User: The target is a four helix bundle protein: MGSRRNYQRSQPKGESPLHILPVADKMIGFTLSTTDNPKRFPKKIRFSVTNKIQGHALAIYDYLVEANEIFPIMDDQDKADRLKLQRAALTECKKLLHMIQLSKDRGYIDSGTFDYWTKLTVDVKCMTARWYDAERKTGIPVEPAGPIPEG

The starting minibinder is: QISYNEYVEAFYEAYLNGEVDDDAKEALEEFLKENLPGLPELAESVVEELRENGGMGALAKLEMFDDDDVAAYQ

Co-folded model of the target and the binder:
């Protein structure tokens, strides 16, 4: 039955929820500071660009927190739900990267801002991907009537 | 065999360490053509971005894809 803690390691090297969330906080802070500047992001693009950007950045954090709250992992459903939330965070990172590129192409930000903002977002995405990959590869043994589902 | 995610992470680390030379850029292009064969213009775009504007723009393009996307093109 082995039910108390089934995945092989607490976190891969350098990747844990405790490390990702502070990096995500830094990314969110920069995103809000950058997009709240009306000289860069004028009021006329608020509903088409600015709100979407801020929404993506905050959604990354929310999905990471929700994934982290599914712990301990007690069964296959908990594992699936936790992995789904990690993937949702990865998708939001992709969406934010697209919006950062759009912001550069439209002239809302300069190259230095683009580089730094992209770096912050990629760092969150890479750490989240390592977290996801490590947990996807490590199984929670299911007490089966049949075969292990993650097999 | 190295996955797309693993390759891109190794490339990012090499970029941060100043270790991406012309051979590494060519290897990246070949890797992308092999793993995303339906998008040959992406491979060219990533390498051209890397040559013209440096690594962060190229990395942003690479991070638009992941292992699930590569599996879909296989």
């Amino acid at each position: 039955m082995g039910s108390r803690r089934n995945y092989q390691r607490s976190q891969p090297k350098g990747e844990s929820p405790l490390h990702i969330l502070p990096v995500a906080d830094k990314m969110i802070g920069f995103t809000l500071s950058t997009t709240d500047n009306p000289k860069r992001f004028p009021k006329k693009i608020r509903f088409s660009v600015t709100n979407k950007i801020q929404g993506h950045a905050l959604a990354i954090y929310d999905y990471l927190v929700e994934a982290n709250e599914i712990f301990p992992i007690m069964d296959d459903q908990d594992k699936a739900d936790r992995l789904k939330l990690q993937r949702a965070a990865l998708t939001e990172c992709k969406k934010l990267l697209h919006m950062i590129q759009l912001s550069k192409d439209r002239g809302y930000i300069d190259s230095g801002t683009f580089d730094y903002w992209t770096k912050l977002t990629v760092d969150v995405k890479c750490m989240t991907a390592r977290w996801y990959d490590a947990e996807r590869k490590t199984g929670i043994p299911v007490e089966p009537a049949g075969p292990i589902p993650e097999g | 065999q190295i996955s797309y995610n693993e390759y891109v992470e190794a490339f990012y680390e090499a970029y941060l360490n100043g270790e991406v030379d012309d051979d590494a850029k060519e290897a990246l292009e070949e890797f992308l053509k092999e793993n995303l064969p339906g998008l040959p213009e992406l491979a060219e775009s990533v390498v051209e971005e890397l040559r013209e504007n440096g690594g962060m723009g190229a990395l942003a393009k690479l991070e638009m894809f992941d292992d699930d996307d590569v599996a879909a093109y296989q």

Reply: All structures and binding outcomes here are computed predictions, with no measurements behind them.

User: Binder Glu63, in helix 4, packs against target Val122 and Lys125, making a salt bridge and a backbone hydrogen bond with the lysine. Determine whether E63R retains, exceeds, or falls short of the starting design's predicted binding.

Reply: It falls far short in the prediction, and no reliable pose emerges. Arginine probably turns attraction to target Lys125 into repulsion.

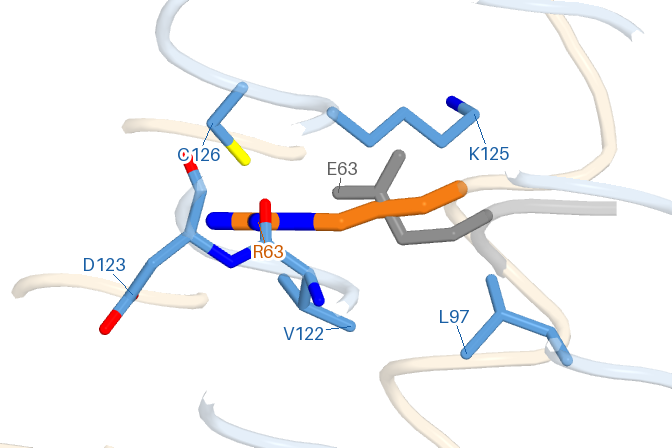
E63R is overlaid on the earlier pose near target Val122 and Lys125, with the old side chain gray, the new one orange and target residues blue. Throughout, dashed lines are the polar contacts of just the one model drawn; the discussion ignores those that don't recur across predictions.

User: Binder Met56, also in helix 4, rests against target Asp115, Thr118 and Lys119. What is the expected affinity change for M56F?

Reply: A predicted decrease. The variant cannot be placed with confidence, so there are no contacts to explain the loss.

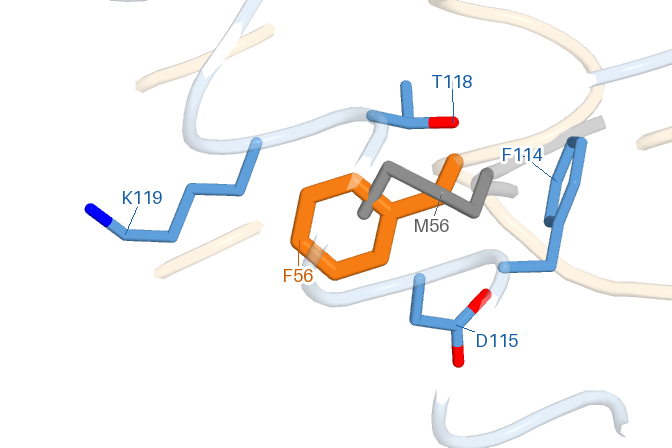
M56F is shown with target Phe114, Asp115, Thr118 and Lys119.

User: M56N with E63S puts small polar side chains at both positions, facing target Lys119 and Lys125 respectively. Is that an upgrade?

Reply: No, a large predicted downgrade, with no dependable pose. Losing methionine's packing and glutamate's charge could both matter. The starting design remains the incumbent.

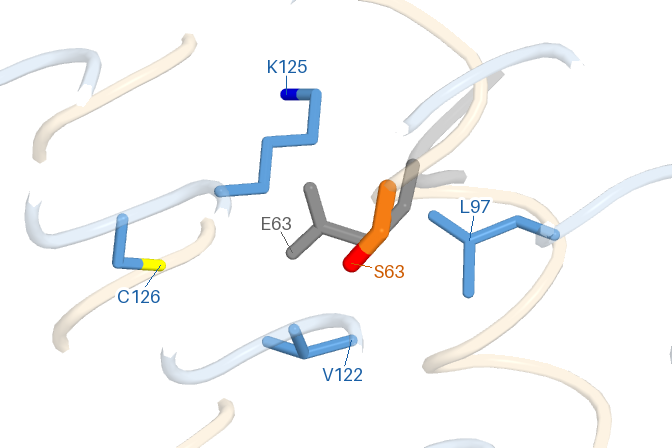
E63S is shown with target Leu97, Val122, Lys125 and Cys126.

User: E63F replaces the binder glutamate beside target Val122 and Lys125 with an aromatic ring. Does it retain, exceed, or fall short of the incumbent's binding?

Reply: It far exceeds it in the prediction and becomes the incumbent. Phe63 keeps the packing and backbone hydrogen bond and adds target Cys126. The pose shifts, and binder Leu59 leaves target Val122. Covering this largely nonpolar patch seems worth more than the salt bridge.

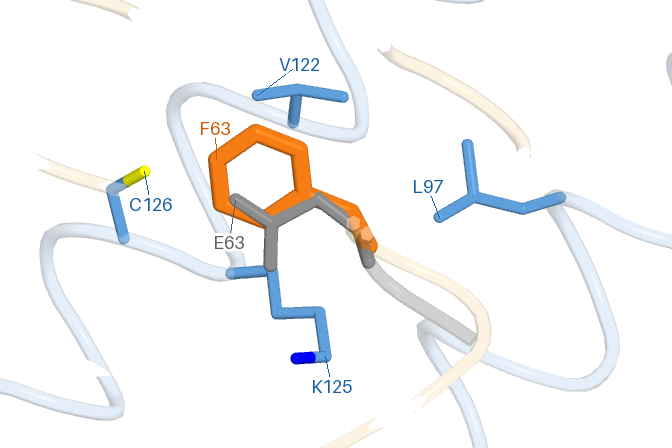
E63F is shown with target Leu97, Val122, Lys125 and Cys126.

User: Binder Tyr15, in helix 1, has no steady target contact, while Met56 lies by target Asp115, Thr118 and Lys119. What affinity change is expected for Y15F with M56Y?

Reply: A predicted increase, and both mutations carry forward. Tyr56 packs against target Asp115 and Lys119, Phe15 makes no lasting contact, and binder Glu9 loses its packing on target Arg130. Tyrosine's hydroxyl may suit its charged surroundings, but neither mutation can be credited alone.

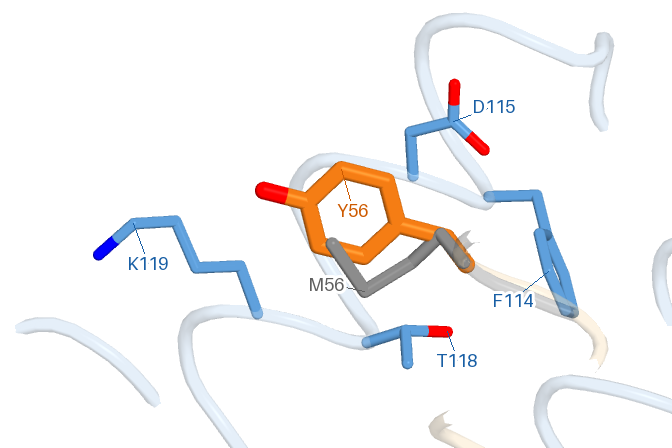
M56Y is shown with target Phe114, Asp115, Thr118 and Lys119.

User: In binder helix 4, Tyr56 touches target Asp115 and Lys119, and Met64 touches target Leu97 and His98. Is Y56A with M64L an upgrade?

Reply: No, a predicted downgrade. In a shifted pose, Ala56 keeps only Lys119, Leu64 adds target Lys94 to methionine's partners, and binder Glu9 reaches target Cys126. Losing the ring may cost useful packing, though leucine could share the blame.

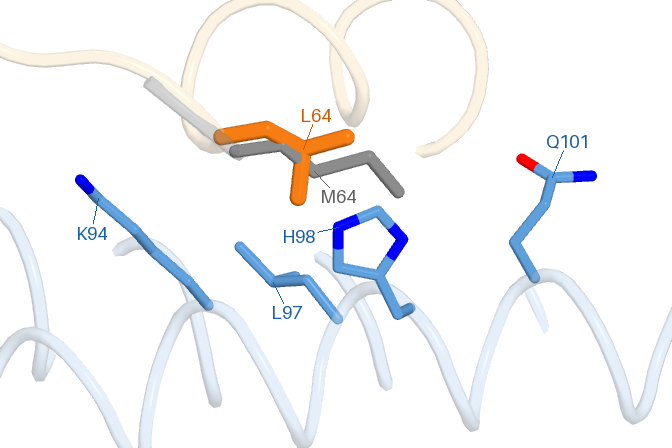
M64L is shown with target Lys94, Leu97, His98 and Gln101.

User: Binder Ala60, in helix 4, grazes target Leu97, Phe114 and Thr118, near where binder Met64 meets Leu97 and His98. Determine how A60F with M64V compares with the incumbent.

Reply: Its predicted binding falls far short. Phe60 packs against target Leu97, His98 and Gln101, while Val64 still touches Leu97 and His98. The ring may crowd this patch, and valine is a poorer helix former than methionine.

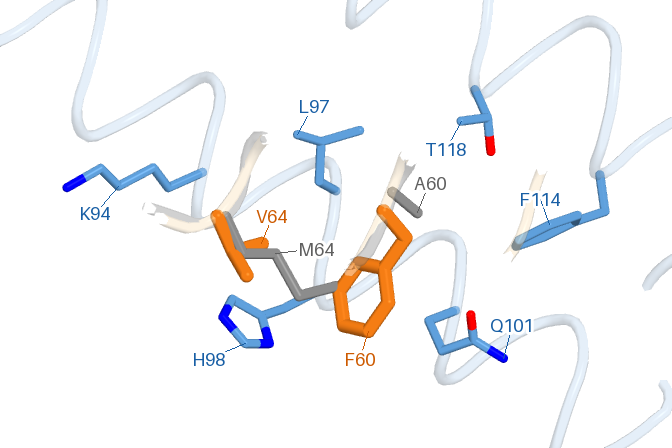
A60F and M64V are shown with target Leu97, His98, Gln101 and Phe114.

User: Binder Phe63 covers target Val122, Lys125 and Cys126. What is the expected affinity change for the reversion F63E?

Reply: A predicted decrease. Glutamate restores the salt bridge to Lys125 and binder Tyr56 gains target Thr118, but the Cys126 contact goes. Again, the ring's coverage appears to outweigh charge pairing.

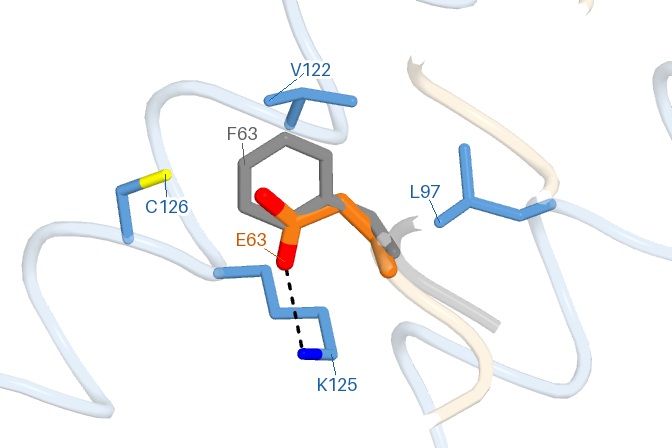
F63E is shown with target Leu97, Val122, Lys125 and Cys126.

User: Is M64N, replacing the binder methionine against target Leu97 and His98, an upgrade?

Reply: No, a computed downgrade. Asn64 loses both partners and only brushes target Lys94, although binder Tyr56 picks up target Thr118. Asparagine is probably too short and polar for this patch.

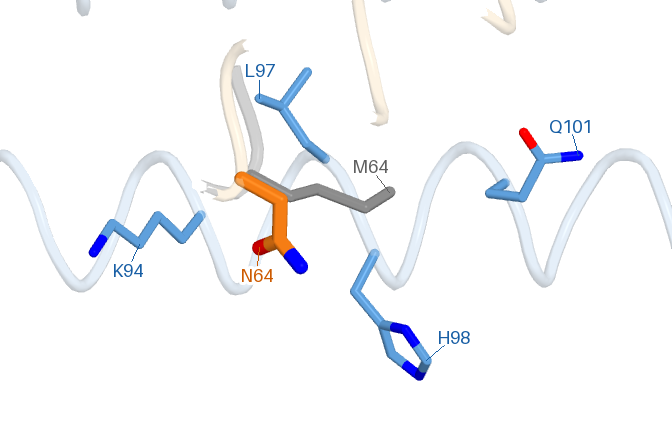
M64N is shown with target Lys94, Leu97, His98 and Gln101.

User: Binder Glu9, in helix 1, forms a salt bridge with target Arg130, and binder Asp68, in helix 5, skims target Arg87. Does E9F with D68E retain, exceed, or fall short of the incumbent's binding?

Reply: It roughly retains it in the prediction, so the incumbent stays. Phe9 trades the bridge for packing on target Cys126, Ala129 and Arg130. Glu68 packs and pairs charges with Arg87, and hydrogen bonds to target Tyr132. The mutations may offset each other, or each may matter little.

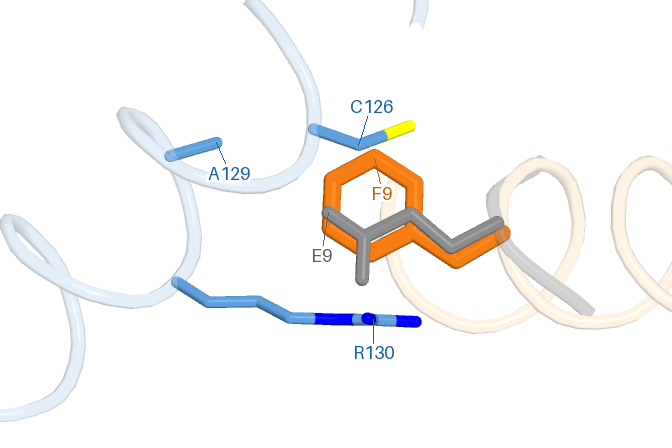
E9F is shown with target Cys126, Ala129 and Arg130.

User: Binder Glu13, in helix 1, also bridges to target Arg130, while binder Tyr56 sits on target Asp115 and Lys119. What affinity change is expected for E13Q with Y56D?

Reply: A predicted decrease. Gln13 has no stable partner, though binder Glu9 now packs on Arg130. Asp56 bridges to Lys119 but lies against the negative Asp115. That repulsion, the missing ring or the lost Arg130 bridge could each contribute.

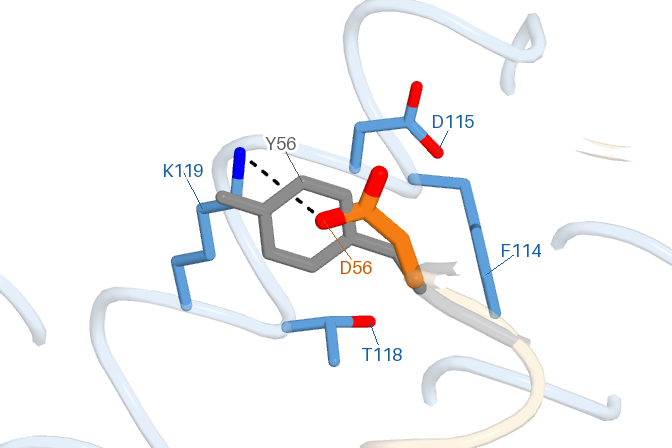
Y56D is shown with target Phe114, Asp115, Thr118 and Lys119.

User: Binder Asp66, in a loop, and Asp69, in helix 5, both form salt bridges with target Lys94, and Asp66 also packs against it. Is D66S with D69K an upgrade?

Reply: No, a large predicted downgrade. Ser66 offers Lys94 only a hydrogen bond, and Lys69 finds no steady contact. The target lysine seems to favor acidic neighbors, though the mutations' separate costs are unknown.

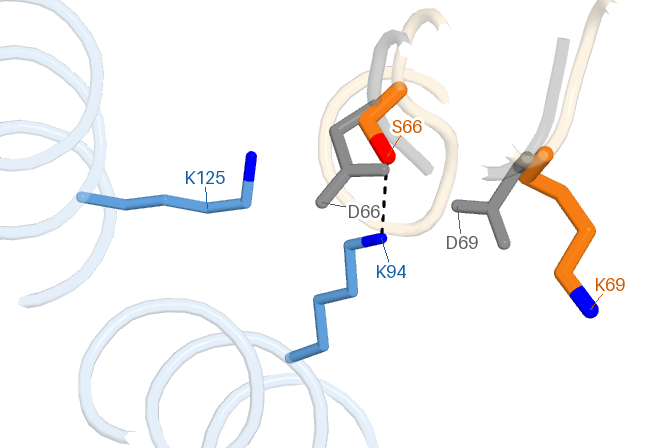
D66S and D69K are shown with target Lys94 and Lys125.

User: A60Y alone enlarges the binder alanine that lightly touches target Leu97, Phe114 and Thr118. Determine whether it retains, exceeds, or falls short of the incumbent's binding.

Reply: It is predicted to fall short. Tyr60 reaches target Leu97, His98 and Gln101, but binder Met64 loses Leu97 and His98, and binder Glu6 loses its salt bridge to target Lys137. Despite added packing elsewhere, the ring apparently does harm by displacing the methionine.

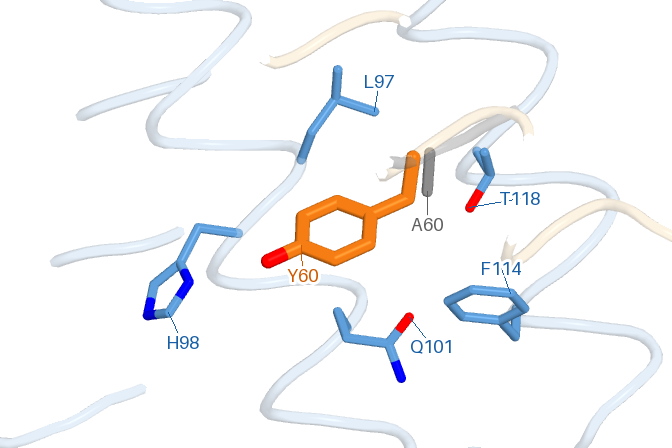
A60Y is shown with target Leu97, His98, Gln101, Phe114 and Thr118.

User: Binder Asp68 scarcely reaches target Arg87. What is the expected affinity change for D68Y?

Reply: None to speak of is predicted, and the incumbent stays. Tyr68 packs against and hydrogen bonds to target Arg87 and Tyr132, yet these contacts bring no evident benefit.

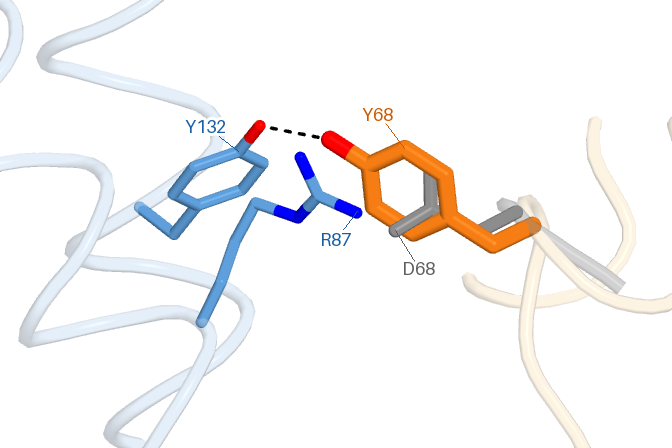
D68Y is shown with target Arg87 and Tyr132.

User: Is D68N, which removes the charge from that glancing contact with target Arg87, an upgrade?

Reply: No, more of a predicted sidegrade, and it is not kept. Asn68 also just grazes Arg87, suggesting that this position contributes little, charged or not.

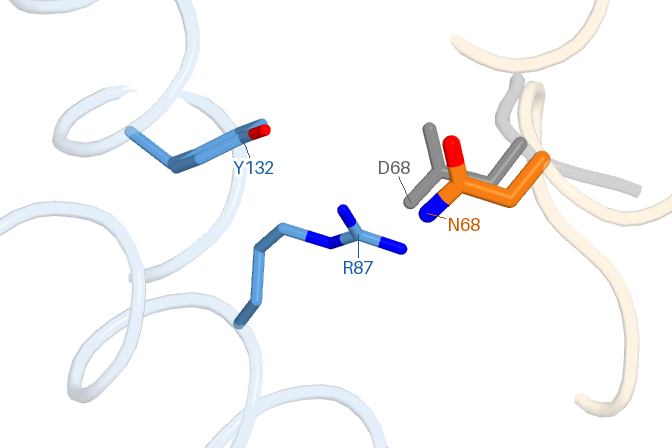
D68N is shown with target Arg87 and Tyr132.

User: Binder Phe63 packs on target Val122, Lys125 and Cys126, with a backbone hydrogen bond to Lys125. Does F63L retain, exceed, or fall short of the incumbent's binding?

Reply: Its modelled binding falls far short. Leu63 touches the same residues, but the pose shifts, the hydrogen bond disappears, and binder Asp69 loses its bridge to target Lys94. New packing by binder Tyr56, Leu59 and Ala60 does not compensate. Shape seems to matter here as well as hydrophobicity.

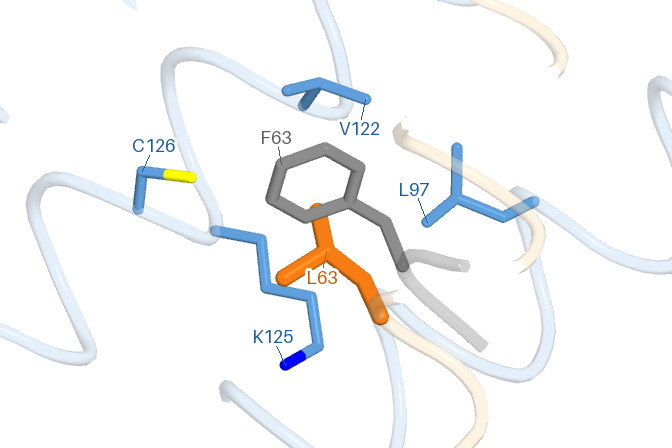
F63L is shown with target Leu97, Val122, Lys125 and Cys126.

User: Binder Tyr12, in helix 1, touches target Val122 and Cys126 and hydrogen bonds to Asp123. Binder Met64 meets target Leu97 and His98. What affinity change is expected for Y12K with M64L?

Reply: A predicted decrease. Lys12 keeps those packing partners and forms a salt bridge with Asp123, while Leu64 adds target Lys94. Among other rearrangements, binder Tyr56 swaps target Lys119 for Phe114, and binder Glu6 loses target Lys137. Lysine may fill the space less well than a ring, but its effect cannot be separated from leucine's.

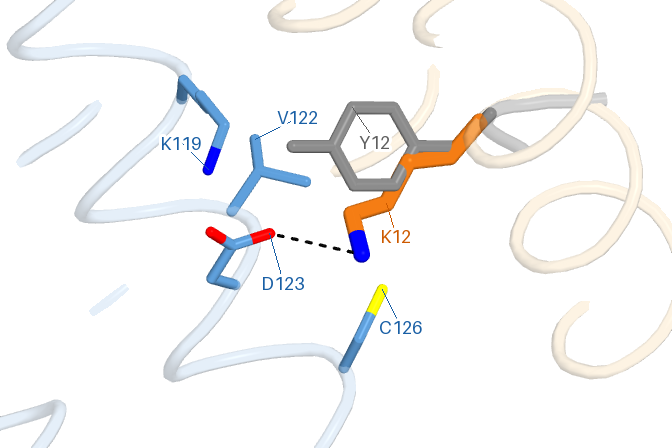
Y12K is shown with target Lys119, Val122, Asp123 and Cys126.

User: Y56M with F63M replaces the binder rings that lie on target Asp115 and Lys119 and on Val122, Lys125 and Cys126. Is it an upgrade?

Reply: No, a predicted downgrade. Met56 keeps tyrosine's partners and adds target Thr118, and Met63 preserves the packing and backbone hydrogen bond. The contacts do not explain the loss, though flexible chains may cost more to hold in place than rings.

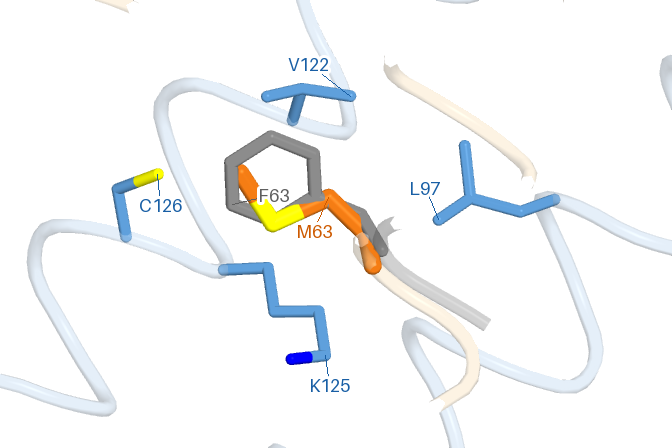
F63M is shown with target Leu97, Val122, Lys125 and Cys126.

User: E9D shortens the binder acid that bridges to target Arg130. Determine whether it retains, exceeds, or falls short of the incumbent's binding.

Reply: It is predicted to exceed it and becomes the incumbent. Asp9 keeps the bridge and packs against target Cys126, while binder Asp67 gains a salt bridge to target Arg136. The shorter acid may allow a closer fit without giving up the charge pair.

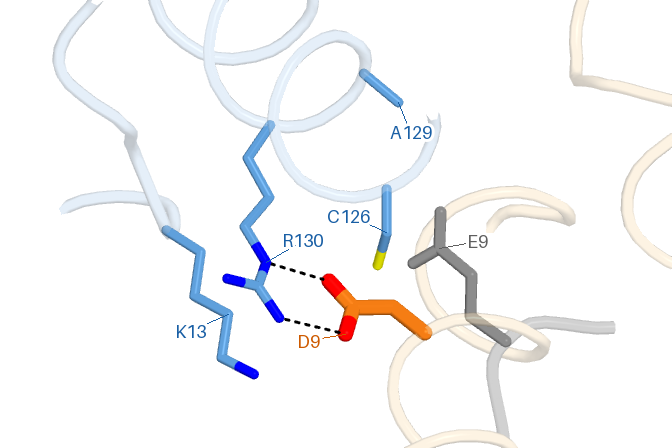
E9D is shown with target Lys13, Cys126, Ala129 and Arg130.

User: Which design is best overall, and what does this target want from a binder?

Reply: The best carries E9D, Y15F, M56Y and E63F. It has a confidently modelled interface and is predicted to be far better than the start: QISYNEYVDAFYEAFLNGEVDDDAKEALEEFLKENLPGLPELAESVVEELRENGGYGALAKLFMFDDDDVAAYQ

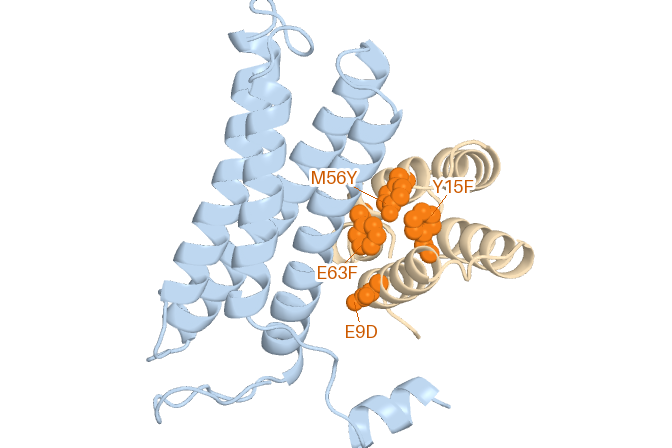
The final complex shows the target in pale blue and the binder in pale orange, with side chains that differ from the start as orange spheres.

The predictions most clearly favor phenylalanine at binder position 63, over target Val122, Lys125 and Cys126. Along the same helix, they favor methionine at 64 against target Leu97 and His98, with a small residue at 60 to leave it room. Tyrosines at binder positions 56, by target Asp115 and Lys119, and 12, by target Val122 and Asp123, also look useful, though that evidence comes from paired mutations.

Around this core, the predictions favor binder acids facing target bases: aspartate at 9 for Arg130, and the aspartates at 66 and 69, taken together, for Lys94. Binder position 68 tolerates varied side chains. The changes they disfavor are arginine or leucine at 63, phenylalanine at 56, bulky rings at 60, a short polar residue at 64, and stripping the acids from around target Lys94.